Interviewer: An isoleucine on a loop of our target, dynein light chain roadblock, offers a hydrophobic foothold to a nanobody.

The target sequence is: MAEVEETLKRIQSQNGVQGIIIVNTEGIPIKTTLDNASTVQYAGLIHQLVMKARSTVRDIDPQNDLTFLRVRSKKNEIMIAPDKDYFLIVIQNPSD

The starting nanobody is: QVQLVESGGGLVQAGGSLRLSCAASGRNFSIYAMAWFRRAPGKEREFVAAISDDDGSEYYTDSVKGRFTISRDHAKNTVSLQMNSLRPEDTAVYYCAADRYSETTGQYRTSWGQGTRVTVSA

Predicted complex (target, then binder):
């Protein structure tokens, strides 16, 4: 938790960050800067996406592991940093 | 080690209410959030509700919002799920989960209960 909170503070200070969500590895929301409904929506959908991405990386090369996932869309970019204990999800402006 | 023990499941008619309870026991751990998940027959386990230990924030999946209320009793180290206006679609095995930190291992982990069955008849 201390490392998670330190990272959250650092990212919150960066320009272009729209929101930050921290979920545990099972998809339980832990902390957020967004409203609770949005947090649940992002947490559930992103957890499923990350699990599939990690599986894909491992299926292609069992000696590999997912370290970062970036999803760019018309309105924003979602950056997902999986860690042993949690997923850090940052929603930011495109190109940032 | 932390153990989670659920109770309160059962058979209820549509429109009825049920209260699930989950007690956490064990030593050398801290709990940062508690949650309920459910698994309906033939489906993947899905998130239902969570309560954060930090600020007491409550999170609900859309299909239960307004009908289910999660609550935490820190003195008894329990979490409850009050389920009102139950529908047949709420039929599932409900699992208690806790996001915990083990002082012994220095790691965060999710602990799960055994599940309690809720059946909502038409």

How do they meet?

Designer: That residue, target Ile28, lies against binder Ala35 and Phe37, numbering sequentially along each chain. The binder's CDR2 loop reaches target Lys31 and the helix around Asn36, while CDR3 meets target Asn24, Glu26 and Asp85. Structures and outcomes are computed, not measured: binding changes reflect how a prediction model rates each variant's interface.

Interviewer: Call the best design at any point the template. What does Ser52Lys do in CDR2?

Designer: It is strongly disfavored by the calculation. Serine only grazes target Ile30, and with lysine the binder has no reliable placement. A long, charged side chain probably suits this hydrophobic spot poorly.

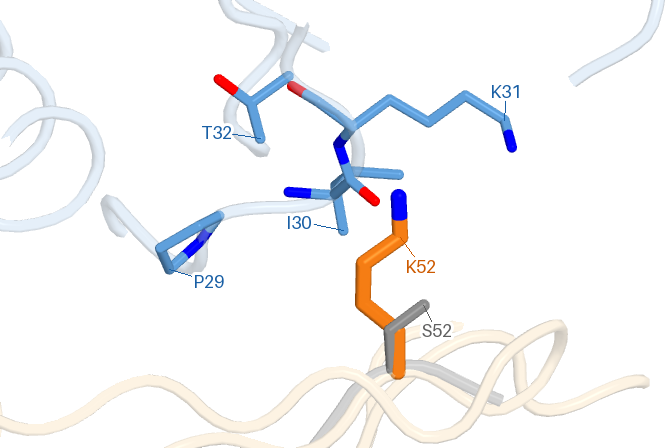
Ser52Lys overlaid on the template's pose near target Pro29, Ile30, Lys31 and Thr32, with the old side chain gray, the new orange and the target blue. Dashes in these pictures mark polar contacts in a single prediction; the discussion ignores those that don't recur across predictions.

Interviewer: And Glu58His + Thr110Lys, in CDR2 and CDR3?

Designer: The pair is predicted to bind much more weakly. Binder Glu58 has a backbone hydrogen bond with target Asn36, while binder Thr110 hydrogen-bonds to target Asn24 and rests against Glu26. The variant's contacts are uncertain, and neither mutation can be blamed alone.

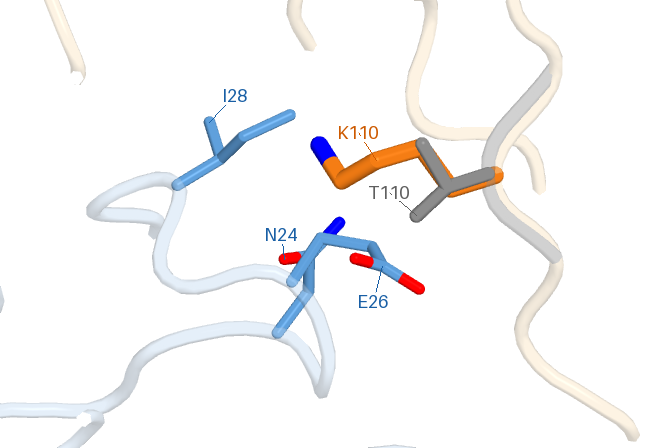
Thr110Lys overlaid near target Asn24, Glu26 and Ile28.

Interviewer: What about Thr110Arg by itself?

Designer: The calculation heavily disfavors it. Arginine might seem a partner for target Glu26, but no dependable arrangement emerges. Threonine's compact fit beside target Asn24 may matter more than opposite charges.

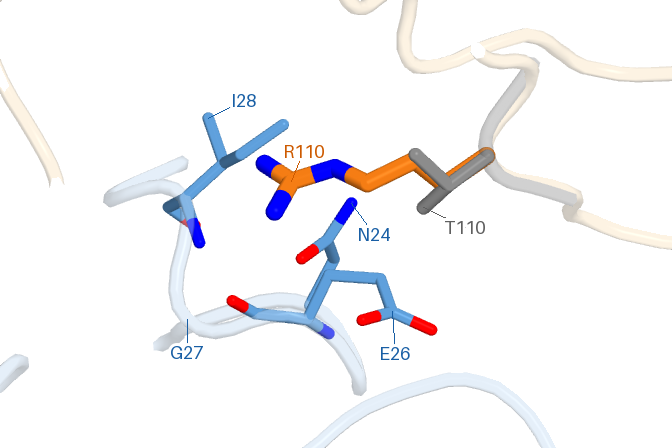
Thr110Arg overlaid near target Asn24, Glu26, Gly27 and Ile28.

Interviewer: How does Tyr32Trp + Tyr108Met fare, in CDR1 and CDR3?

Designer: It is predicted to bind more weakly. Both tyrosines touch target Met1, and binder Tyr108 also hydrogen-bonds to its backbone and contacts target Asp85. Methionine lacks the hydroxyl and tryptophan adds bulk, so either could contribute, but the new geometry is unresolved.

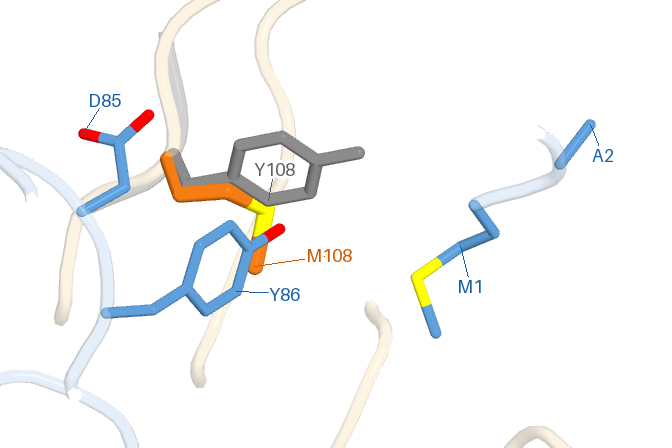
Tyr108Met with target Met1, Ala2, Asp85 and Tyr86.

Interviewer: What happens with Ala50Phe in CDR2?

Designer: Predicted binding is far weaker. Alanine lightly brushes target Ile28 and Pro29, and the phenylalanine variant cannot be placed with confidence. There is probably too little room for a ring.

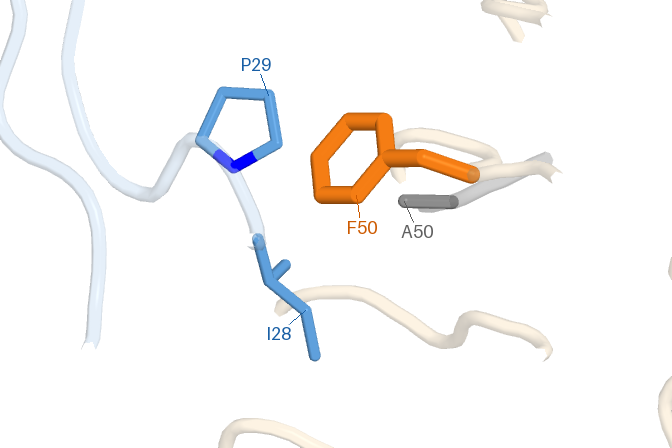
Ala50Phe with target Ile28 and Pro29.

Interviewer: And Asp99His in CDR3?

Designer: On this template it is strongly disfavored. Aspartate hydrogen-bonds to target Asn24 and lies against Ile30. Histidine may disturb that arrangement in this setting, though the modelled complex is too uncertain to show how.

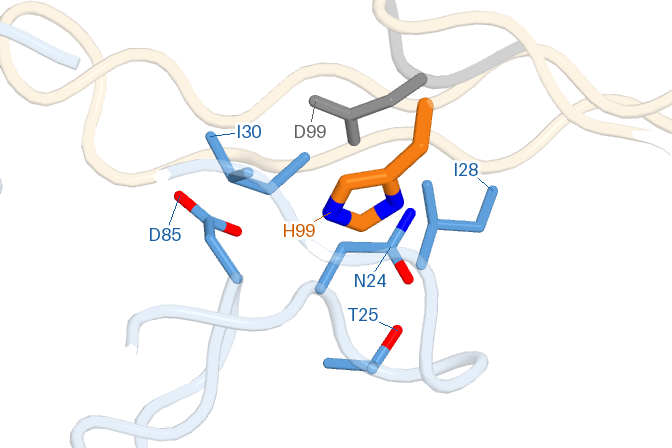
Asp99His overlaid near target Asn24, Thr25, Ile28, Ile30 and Asp85.

Interviewer: What does Ser52Ile do?

Designer: It is favored by the calculation and becomes the template. Where serine grazes only target Ile30, isoleucine also reaches Pro29. Both contacts are light, but a branched hydrocarbon plausibly matches these nonpolar neighbors better than serine or lysine does.

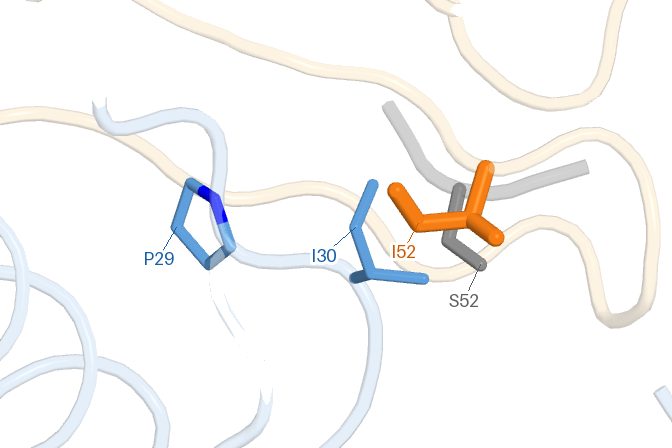
Ser52Ile with target Pro29 and Ile30.

Interviewer: How about Ala35Tyr in CDR1?

Designer: That variant is predicted to bind far more weakly. Alanine's methyl group already sits against target Ile28, so tyrosine probably crowds it. No trustworthy pose is available to confirm that.

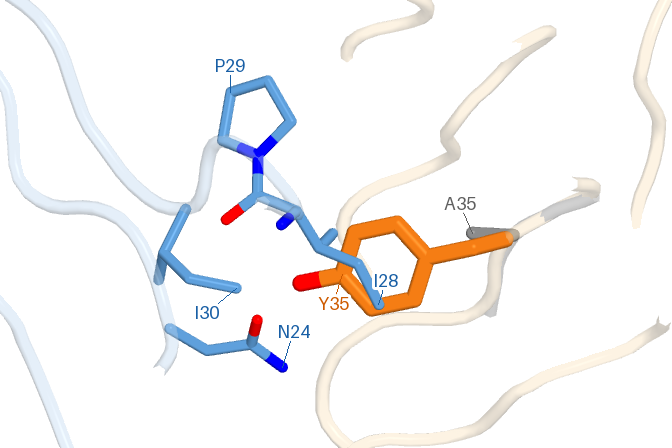
Ala35Tyr overlaid near target Asn24, Ile28, Pro29 and Ile30.

Interviewer: And Tyr108Phe + Thr110Glu?

Designer: The calculation strongly disfavors them. In the current template, binder Tyr108 lies against target Asp85 and Tyr86, with a backbone hydrogen bond to Asp85. Phenylalanine keeps the ring, while glutamate replaces the threonine bonded to target Asn24 and brings negative charge near Glu26. Repulsion is plausible, but the placement is unreliable and the two effects cannot be separated.

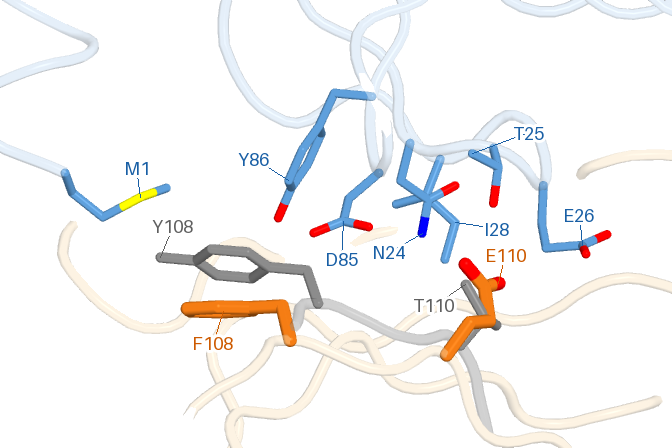
Tyr108Phe + Thr110Glu overlaid near target Asn24, Glu26, Asp85 and Tyr86.

Interviewer: What comes of Ile52Tyr?

Designer: Much weaker predicted binding, so isoleucine stays. Its light touch on target Pro29 and Ile30 gives way to an ill-defined complex. Together with lysine, this suggests that the position takes a nonpolar side chain of only moderate size.

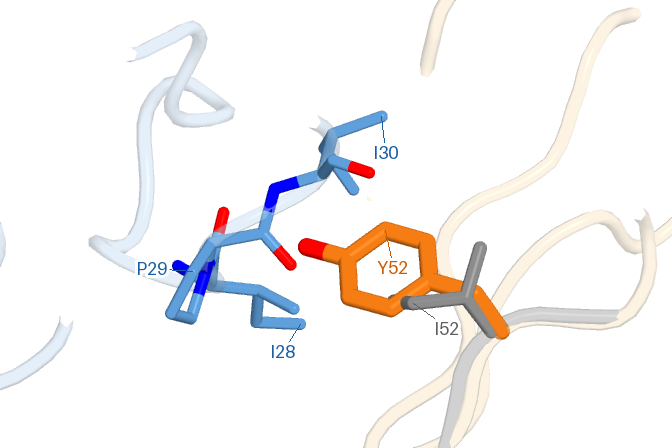
Ile52Tyr overlaid near target Ile28, Pro29 and Ile30.

Interviewer: How does Ala35Met + Asp99Phe do?

Designer: It is heavily disfavored. Methionine adds bulk against target Ile28, and phenylalanine cannot make the hydrogen bonds that binder Asp99 now forms with target Asn24 and Tyr86. Either could explain why the variant finds no convincing fit.

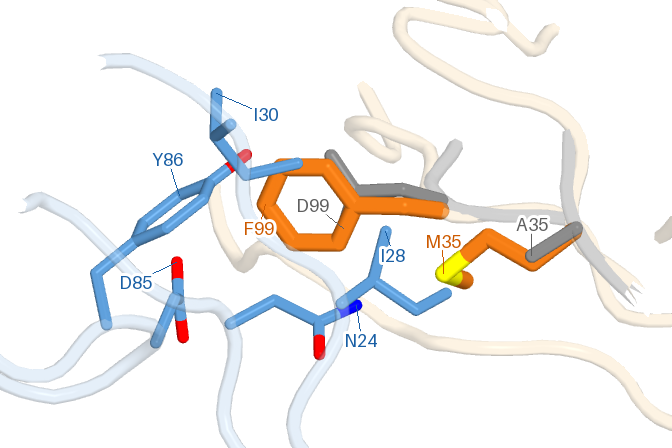
Ala35Met + Asp99Phe overlaid near target Asn24, Ile28, Ile30, Asp85 and Tyr86.

Interviewer: And Asn28Gly + Gly106Lys, in CDR1 and CDR3?

Designer: Predicted binding is essentially unchanged, and the template stays. Neither binder position keeps a lasting contact with the target, before or after, which fits the indifference.

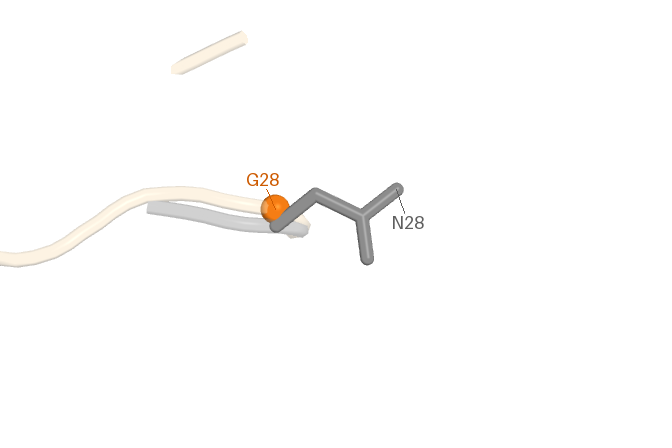
Asn28Gly, with no target residue near enough to draw.

Interviewer: What about Gln107Arg in CDR3?

Designer: It is predicted to bind more tightly and is carried forward alongside Ser52Ile. Glutamine just skims target Asp85, whereas arginine settles against it and forms a salt bridge. Longer reach and positive charge probably account for the gain.

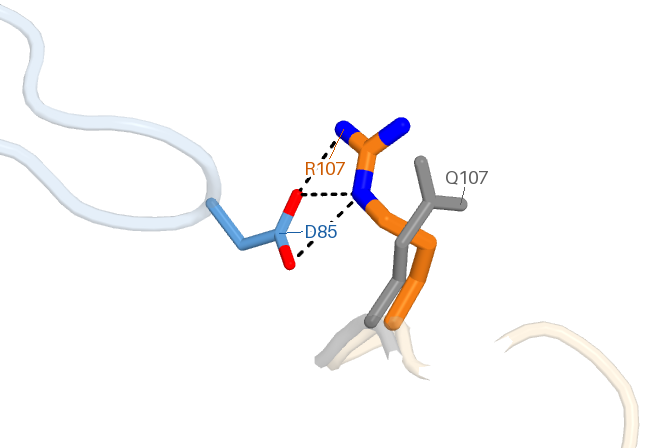
Gln107Arg with target Asp85.

Interviewer: And Tyr108Lys, next door?

Designer: The calculation disfavors it. Lysine still contacts target Asp85 and Tyr86, but trades the backbone hydrogen bond with Asp85 for a hydrogen bond to Tyr86. Meanwhile, binder Asp99 loses both its bond and its packing with target Tyr86. The new bond apparently does not repay those losses.

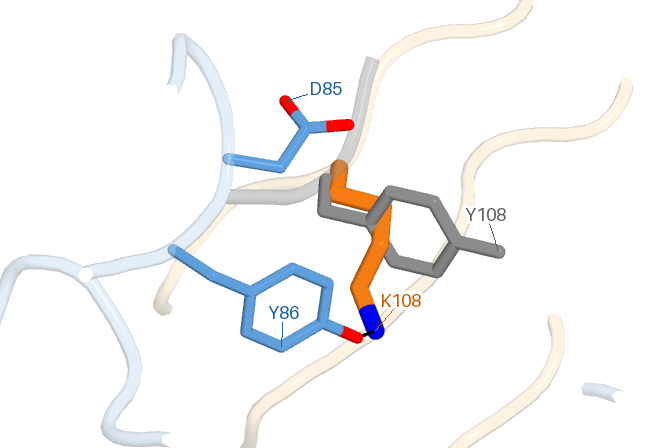
Tyr108Lys with target Asp85 and Tyr86.

Interviewer: What does Tyr59His do in CDR2?

Designer: It is predicted to bind much more weakly. Tyrosine spans target Pro29, Thr32, Asn36, Thr39 and Val40. Histidine keeps the helix contacts and adds a hydrogen bond to target Asn36, but lets go of Pro29 and Thr32. Although binder Ile52 closes in on target Ile30, the larger ring's coverage seems worth more.

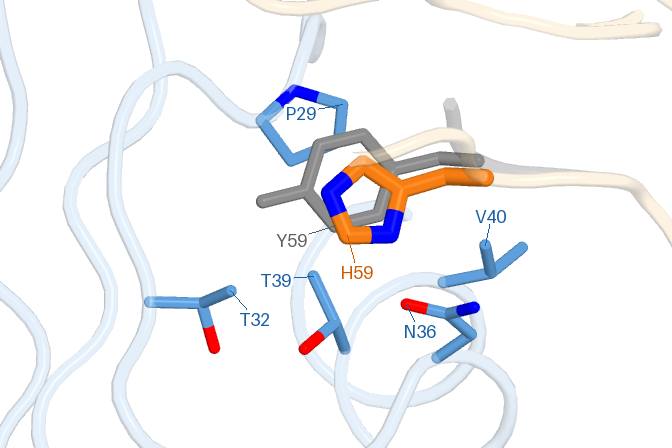
Tyr59His with target Pro29, Thr32, Asn36, Thr39 and Val40.

Interviewer: How about Tyr32Val + Ser102Asp, in CDR1 and CDR3?

Designer: The calculation favors this pair, and both join the template. Binder position 32 switches from target Met1 to Ile30, a natural hydrophobic partner for valine. Binder position 102 has no persistent contact either way. The valine contact is the visible change, but no variant isolates it.

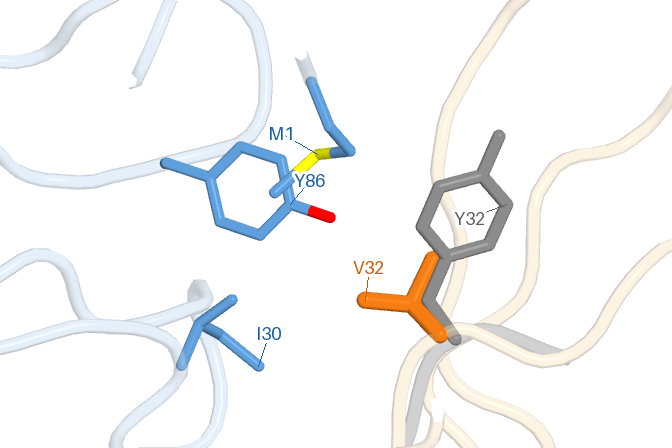
Tyr32Val with target Met1, Ile30 and Tyr86.

Interviewer: And Arg107Tyr + Thr110Ser?

Designer: Predicted binding weakens sharply. Tyrosine cannot keep arginine's salt bridge with target Asp85. Serine retains a hydroxyl for target Asn24 but lacks threonine's methyl, which may help it fit beside Glu26. Both explanations are inferences, since the variant's pose is unsettled.

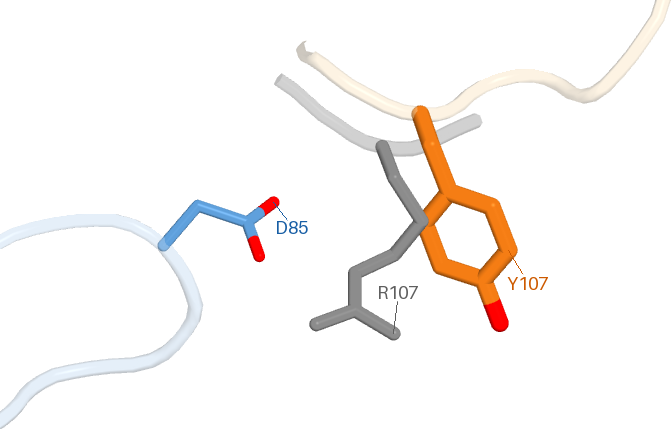
Arg107Tyr overlaid near target Asp85.

Interviewer: What happens with Ser57Val + Asp99His, in CDR2 and CDR3?

Designer: The calculation rates it about level, so the template stands. Valine brushes target Asn36, where serine has no stable contact. Histidine keeps aspartate's hydrogen bonds to target Asn24 and Tyr86 and its contact with Ile30, though binder Val32 loses its own hold on that isoleucine. Since Asp99His is strongly disfavored in the starting design, its tolerance here may come from Ser57Val or from the mutations already adopted.

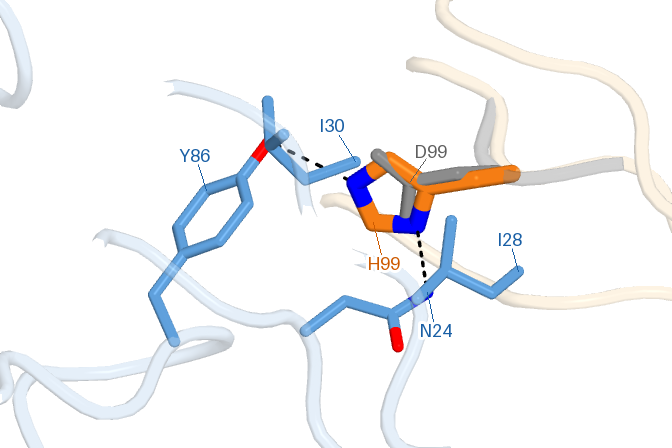
Asp99His with target Asn24, Ile28, Ile30 and Tyr86.

Interviewer: Which design comes out best overall?

Designer: The one carrying Tyr32Val + Ser52Ile + Ser102Asp + Gln107Arg. It is predicted to bind far more tightly than the start, with a confidently modelled interface.

Its sequence is: QVQLVESGGGLVQAGGSLRLSCAASGRNFSIVAMAWFRRAPGKEREFVAAIIDDDGSEYYTDSVKGRFTISRDHAKNTVSLQMNSLRPEDTAVYYCAADRYDETTGRYRTSWGQGTRVTVSA

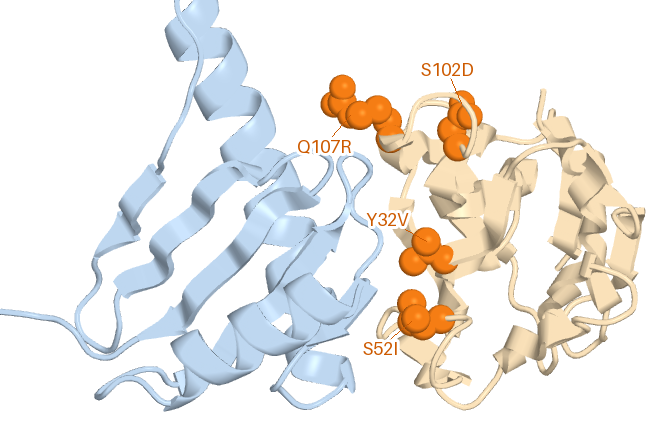
The final complex, with the target pale blue, the binder pale orange and the side chains that differ from the start as orange spheres.

Interviewer: So what does this target want from a binder?

Designer: The predictions favor a closely fitted nonpolar surface over target Ile28, Pro29 and Ile30. On the binder, that means small alanines at 35 and 50, isoleucine at 52 and a broad tyrosine at 59 reaching to the helix. Binder Val32 also fits, though it is judged only together with Asp102, and framework Phe37 and Phe47 complete the patch without being varied.

Around that patch, they favor binder Thr110 at target Asn24, a hydrogen-bonding side chain at binder position 99, with aspartate the safer choice, and binder Arg107 and Tyr108 at target Asp85. The final model also has salt bridges from binder Arg45, Asp54 and Arg109 to target Glu26, Lys31 and Asp85, respectively, though no variant tests them.

They disfavor bulk at binder positions 35 and 50, lysine or tyrosine at 52, histidine at 59, and every variant that replaces Tyr108 or Thr110. A nearby acid on the target is not reason enough to add positive charge: the predictions reward it at 107, where the original contact is slight, and penalize it at 108 and 110, where the residues already pack and form hydrogen bonds.